# A nanobody against a Haliotis phosphatidylinositol 3-kinase regulatory subunit

The target was phosphatidylinositol 3-kinase regulatory subunit gamma-like isoform X1 from Haliotis, possibly a single domain of it.

Target sequence: MHANGVKSSDDNMSDSHSYWAAIYYNSSNRDKANDIIRQLAEDGVFLVRDGTQGDKVLVVYADNKPRKFRIENVQGKYCLESNHEVVYSSVEELLHYYYTTFLPHYNVYLTTPFQLHPRFSSDMMW

Starting nanobody, numbered sequentially: QVQLQESGGGLVQAGGSLRLSCAASGSTFNIDLMGWYRQAPGKQRELVAAINSDGKPDYANSVKGRFTISRDNAANTVYLQMNSLKPEDTAVYYCNVFKISSGLQRTDYWGQGTQVTVSS

All structures and binding outcomes described here were predicted by computer, not measured.

## Step 1: D58E + R106P

With D58E + R106P, predicted affinity decreased sharply. The binder's Asp58, in CDR2, had lain against target Phe102 and Tyr109 and hydrogen-bonded to the latter. Its Arg106, in CDR3, had touched target Tyr99 and Thr111 and bonded to the Leu110 backbone. Glutamate places the charge farther out, and proline cannot donate a hydrogen bond. The variant could not be placed reliably, and the starting design remained the current lead.

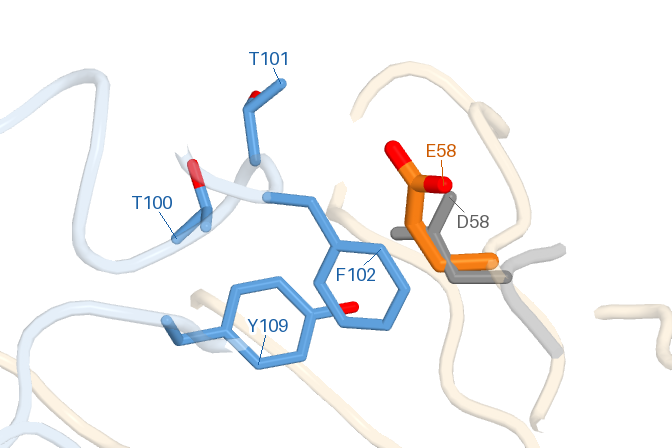
D58E near target Thr100, Thr101, Phe102 and Tyr109, with the old side chain gray, the new one orange and target residues blue. Here and below, any dashes link polar atoms that lie close in one sampled model; the text follows the consensus of the predictions, so the two can differ.

## Step 2: S102R + R106I

S102R + R106I came out far behind in the prediction, with no dependable binding orientation. The binder's Ser102, in CDR3, had only brushed target Asn12, Met13 and Ser14. Arg106 had more to lose, since isoleucine offers a nonpolar surface but cannot replace its bond to the target backbone.

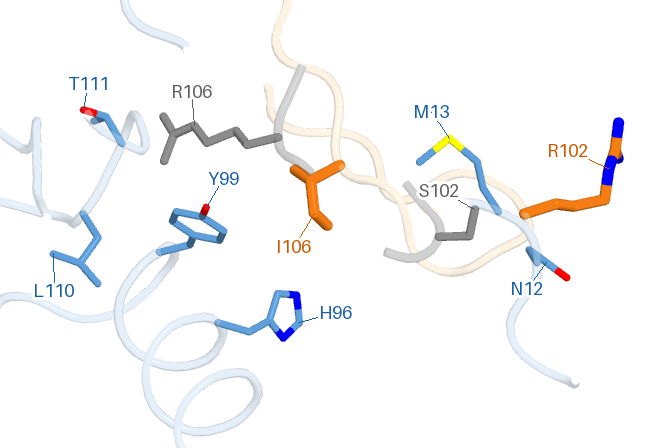
S102R + R106I laid onto the earlier pose, near target Asn12, Met13, Tyr99, Leu110 and Thr111.

## Step 3: D58A + F98H

Predicted affinity was lower for D58A + F98H. Alanine removed the carboxylate that had bonded to target Tyr109, while histidine put a smaller, more polar ring where CDR3's Phe98 had rested on target Tyr99 and Thr100. The new arrangement was uncertain, and either substitution could have been responsible.

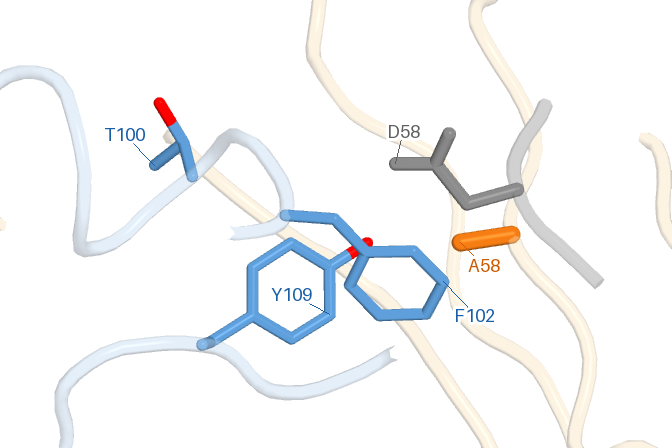
D58A beside target Thr100, Phe102 and Tyr109.

## Step 4: D58R + L104N

D58R + L104N brought a large decrease in predicted affinity. Arginine reversed the charge of the binder residue facing target Tyr109. Asparagine replaced CDR3's Leu104, which had nestled against target Tyr19 and Glu92, with a polar group probably less suited to that packing. No convincing complex emerged.

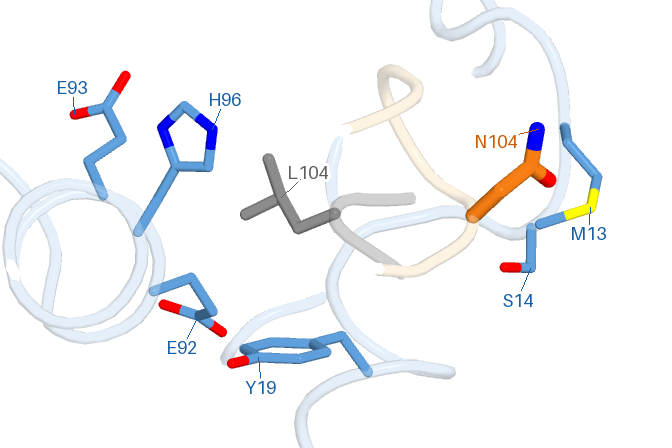
L104N laid onto the earlier pose, near target Tyr19, Glu92, Glu93 and His96.

## Step 5: D54R + K56S

Predicted affinity increased with D54R + K56S, and this variant became the current lead. Neither CDR2 residue had made lasting contact before. The new Arg54 lay against target Tyr97 and hydrogen-bonded to Thr100, while Ser56 stayed clear. Arginine's long chain and flat, hydrogen-donating tip suit an aromatic ring beside a hydroxyl, making it the likelier contributor, although it was not tested alone.

The binder also shifted. Its Asn52 bonded to the target's Thr100 backbone, and Leu104 reached target Leu95 and made a backbone hydrogen bond to Tyr99. In exchange, Phe98 left target Tyr99 and Arg106 lost its bond to target Leu110.

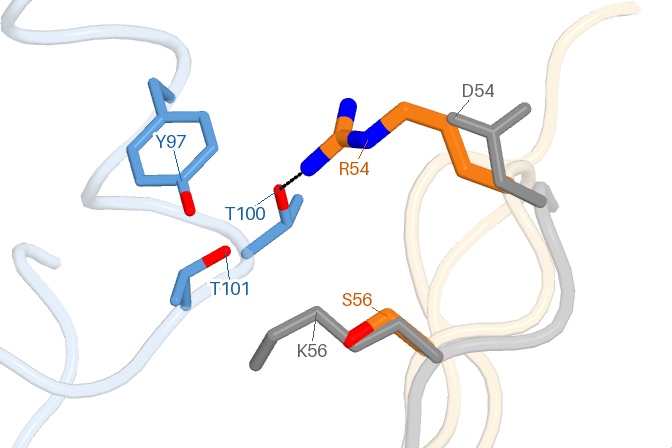
D54R + K56S near target Tyr97, Thr100 and Thr101, with the old binder laid onto the new pose.

## Step 6: D58L + G103E

Against the new lead, D58L + G103E came out far behind in the prediction and lacked a reliable pose. Leucine might pack against target Phe102 and Tyr109, but could not reproduce Asp58's hydrogen bond. CDR3's Gly103 had grazed target Tyr19, Glu92 and Pro113, so a glutamate there may also have been repelled by Glu92.

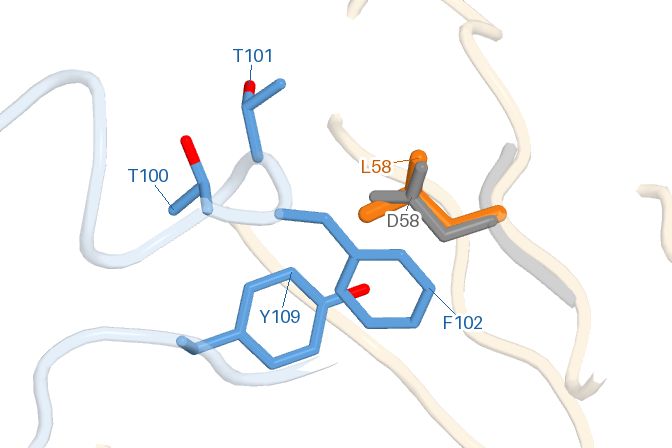
D58L laid onto the earlier pose, beside target Thr100, Thr101, Phe102 and Tyr109.

## Step 7: D58T + L104I

For D58T + L104I, predicted affinity was much lower. The binder's Leu104 had been lodged among target Tyr19, Glu92, Leu95, His96 and Tyr99. Isoleucine is the same size but branches nearer the backbone, which may have spoiled that fit. Threonine likewise branches early, and lacks Asp58's charge. The variant's position on the target was left in doubt.

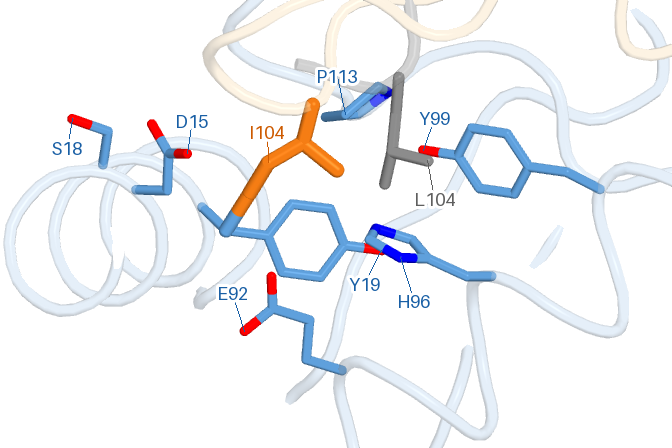
L104I among target Tyr19, Glu92, His96, Tyr99 and Pro113.

## Step 8: A50P + I100V

A50P + I100V lowered predicted affinity greatly. Both new residues kept their predecessors' partners: Pro50 in CDR2 touched target Tyr109, and Val100 in CDR3 touched target His96 and Tyr99. The losses lay elsewhere, as the binder's Asp58 let go of Tyr109 and its framework Asn61 lost a hydrogen bond to target Asn107. Proline, rigid and without a backbone NH, may have distorted the strand leading into CDR2.

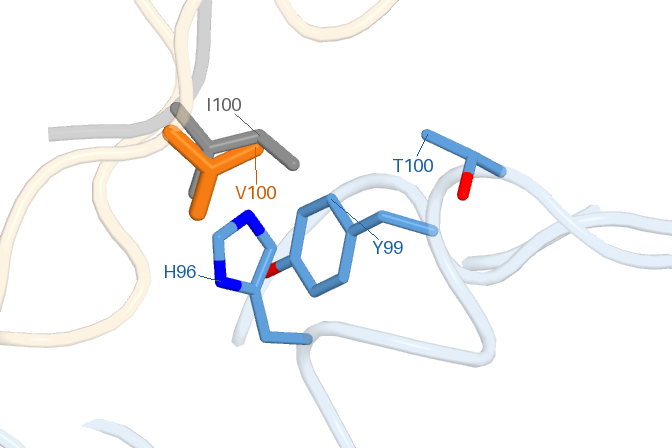
I100V beside target His96, Tyr99 and Thr100.

## Step 9: F98R + I100V

F98R + I100V came out ahead in the prediction and became the current lead. The binder's Phe98 had rested on target Thr100, whereas Arg98 only skimmed target Tyr99, Tyr109, Leu110 and Thr111. Val100 preserved the packing against target His96 and Tyr99 and added a backbone hydrogen bond to His96. The binder's Gly103 backbone also bonded to target Glu92, and Arg106 to target Thr112 and the Thr111 backbone.

The gain seemed to come from CDR3 settling more closely, though neither substitution could be credited alone. Valine's presence here pointed to proline as the liability in step 8.

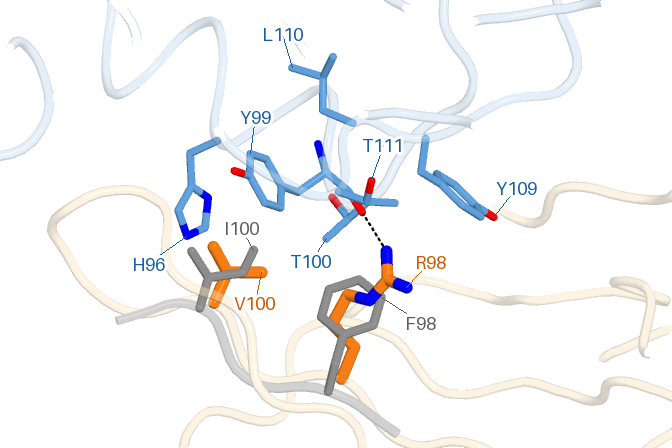
F98R + I100V near target His96, Tyr99, Thr100, Tyr109, Leu110 and Thr111.

## Step 10: D32H + R106L

Predicted affinity decreased steeply with D32H + R106L, and no trustworthy pose was found. The binder's Asp32, in CDR1, had been marginal, just reaching target His96 and Thr100. Leucine at 106 could make neither of arginine's bonds to target Thr111 and Thr112, which was the more plausible cause.

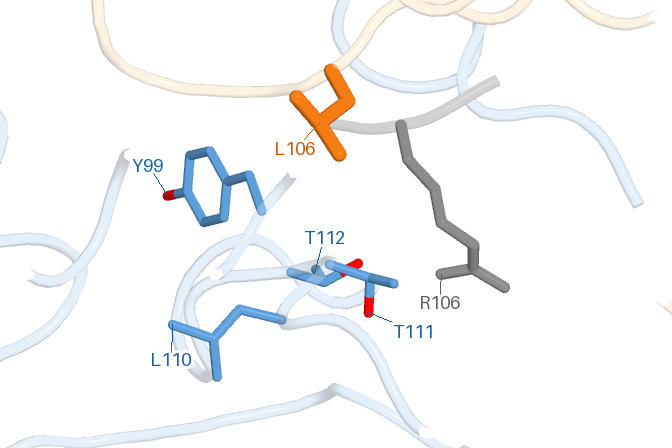
R106L near target Tyr99, Leu110, Thr111 and Thr112.

## Step 11: R98Q + L104Q

R98Q + L104Q fell far behind the current lead in the prediction. The binder's Gln98 made no lasting contact. Gln104 kept target Tyr19 and the backbone bond to Tyr99, but gave up leucine's packing on Glu92, Leu95, His96 and Tyr99. The binder shifted, its Val100 leaving target His96 and its Asn52 losing a bond to target Thr101. A polar amide apparently sat poorly in this largely nonpolar niche.

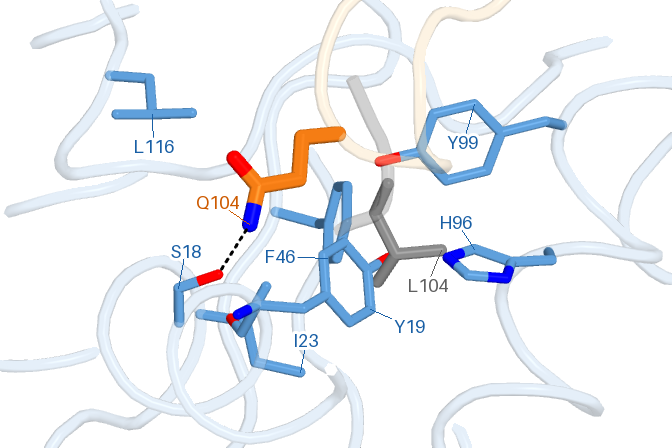
L104Q near target Tyr19, Ile23, His96 and Tyr99.

## Step 12: S102R + G103Q

Predicted affinity was higher with S102R + G103Q, which took over as the current lead. The binder's Ser102 had brushed target Glu92, and Arg102 brushed both Glu92 and Tyr19. Gln103 lightly touched target Ser18 and Tyr19 but lacked glycine's backbone bond to Glu92. These contacts did not explain the gain, although attraction between arginine and glutamate was possible. Arg102's acceptance here suggested that R106I had been the problem in step 2.

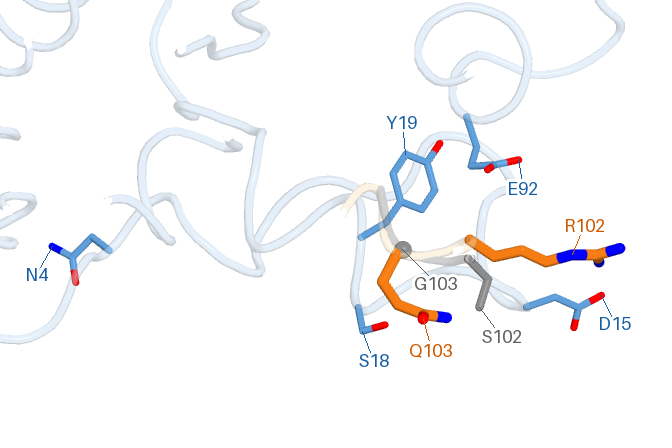
S102R + G103Q near target Asp15, Ser18, Tyr19 and Glu92.

## Step 13: S101K + R106N

With S101K + R106N, predicted affinity decreased. The binder's Asn106 still touched target Tyr99 and bonded to the Thr111 backbone, but lost the packing on Thr111 and the bond to Thr112, probably for lack of reach. In CDR3, Ser101 had grazed target Glu92 and His96, and Lys101 grazed only His96. The binder's Gln103 gained packing on target Tyr19 and a backbone bond to Glu92, while Val100 lost its bond to His96.

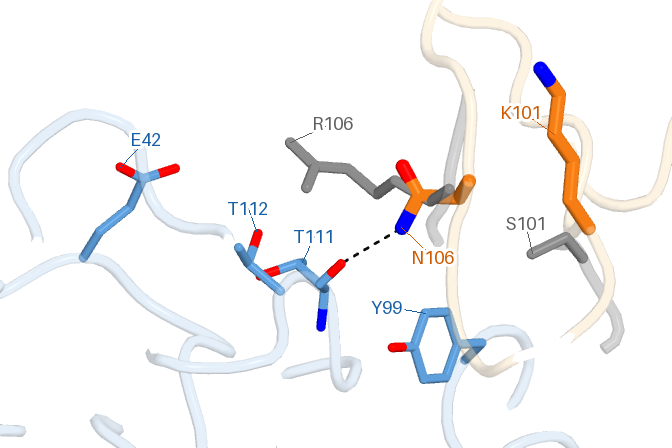
S101K + R106N with target Glu42, Tyr99, Thr111 and Thr112.

## Step 14: Y59W + L104F

Y59W + L104F came out behind in the prediction. CDR2's Trp59, like the tyrosine before it, only skirted target Phe102 and Asn107. The binder's Phe104 kept all of leucine's partners and added target Ile23 and Pro113, and new contacts joined Asp58 to target Thr101 and Arg98 to the Tyr99 backbone.

However, the binder's Asn52 lost its bond to the target's Thr100 backbone, Asp58 its packing on target Tyr109, and Gln105 its packing on target Leu116. The larger rings may have bought local contact at the expense of overall fit.

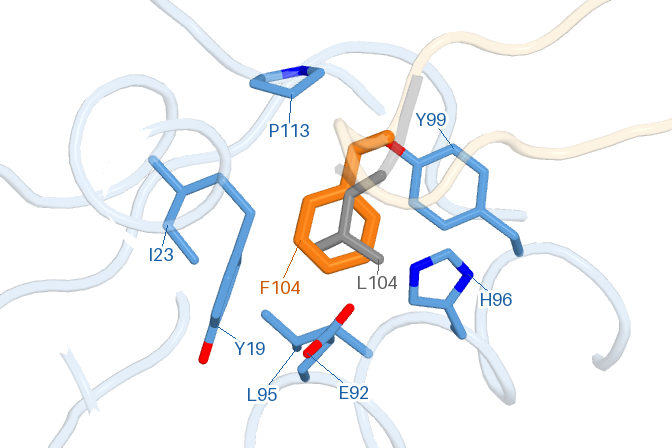
L104F among target Tyr19, Ile23, Glu92, Leu95, His96, Tyr99 and Pro113.

## Step 15: V100G + R102K

A large drop in predicted affinity followed V100G + R102K. The binder's Gly100 lost valine's packing on target His96 and Tyr99 and its backbone bond to His96. Lys102 brushed His96 instead of Tyr19 and Glu92. The binder's Leu104 also withdrew from target Glu92 and Leu95, and Asn52 from target Thr101. Glycine's flexibility and missing side chain probably loosened CDR3.

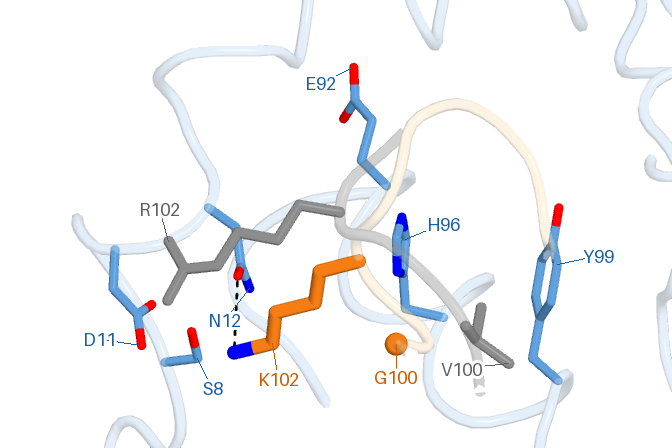
V100G + R102K near target Glu92, His96 and Tyr99.

## Step 16: R102H + L104Y

R102H + L104Y had much lower predicted affinity and no credible pose. Histidine largely removed the binder's positive charge near target Glu92. Tyrosine brought bulk and a hydroxyl to Leu104's niche beside target Tyr19, Leu95 and Tyr99, where it may have been hard to accommodate.

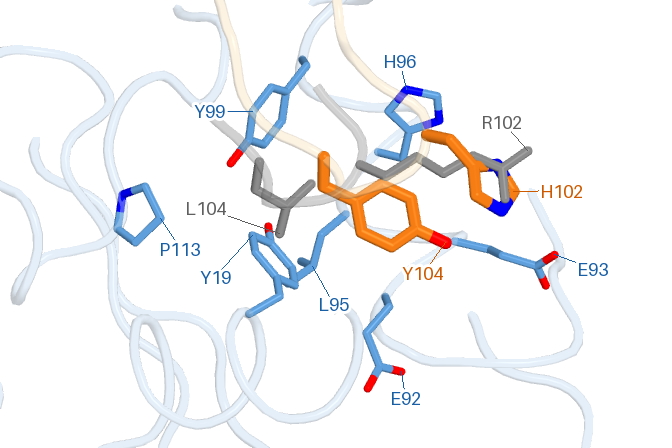
R102H + L104Y near target Tyr19, Glu92, Leu95, His96 and Tyr99.

## The final design

The best design was that of step 12, carrying D54R + K56S + F98R + I100V + S102R + G103Q. It came out far ahead of the start in the prediction, with a confidently modelled interface.

Final sequence: QVQLQESGGGLVQAGGSLRLSCAASGSTFNIDLMGWYRQAPGKQRELVAAINSRGSPDYANSVKGRFTISRDNAANTVYLQMNSLKPEDTAVYYCNVRKVSRQLQRTDYWGQGTQVTVSS

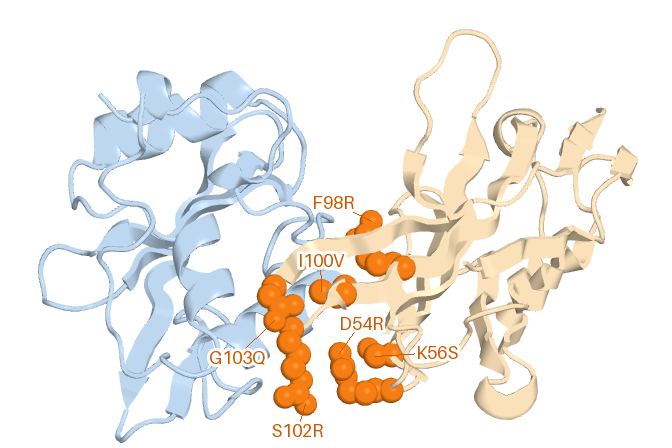
The whole final complex, with the target pale blue, the binder pale orange and side chains that differ from the start as orange spheres.

## What the predictions favored

Along the target's helical surface, the predictions favored a compact hydrophobic residue at binder position 100, against His96 and Tyr99, and leucine at 104, among Tyr19, Glu92, Leu95, His96 and Tyr99. The binder's Arg54 supplied reach and hydrogen bonding at target Tyr97 and Thr100, with Asn52 bonding to target Thr100 and Thr101.

At the target's loop, they favored aspartate at binder position 58, packing and hydrogen-bonding with Phe102 and Tyr109, and a long hydrogen-bond donor, arginine, at 106, reaching Thr111 and Thr112. The binder's Leu33 and Leu47 added nonpolar contact with target Tyr109, and Asn61 bonded to target Asn107. Lightly engaged binder positions 98, 102 and 103 accepted long polar side chains.

Because substitutions came in pairs, individual blame remained an inference. Still, every variant that replaced the binder's Asp58, Leu104 or Arg106 came out behind in the prediction, even when the replacement was chemically similar. Those changes looked best avoided, along with proline at 50 and glycine at 100.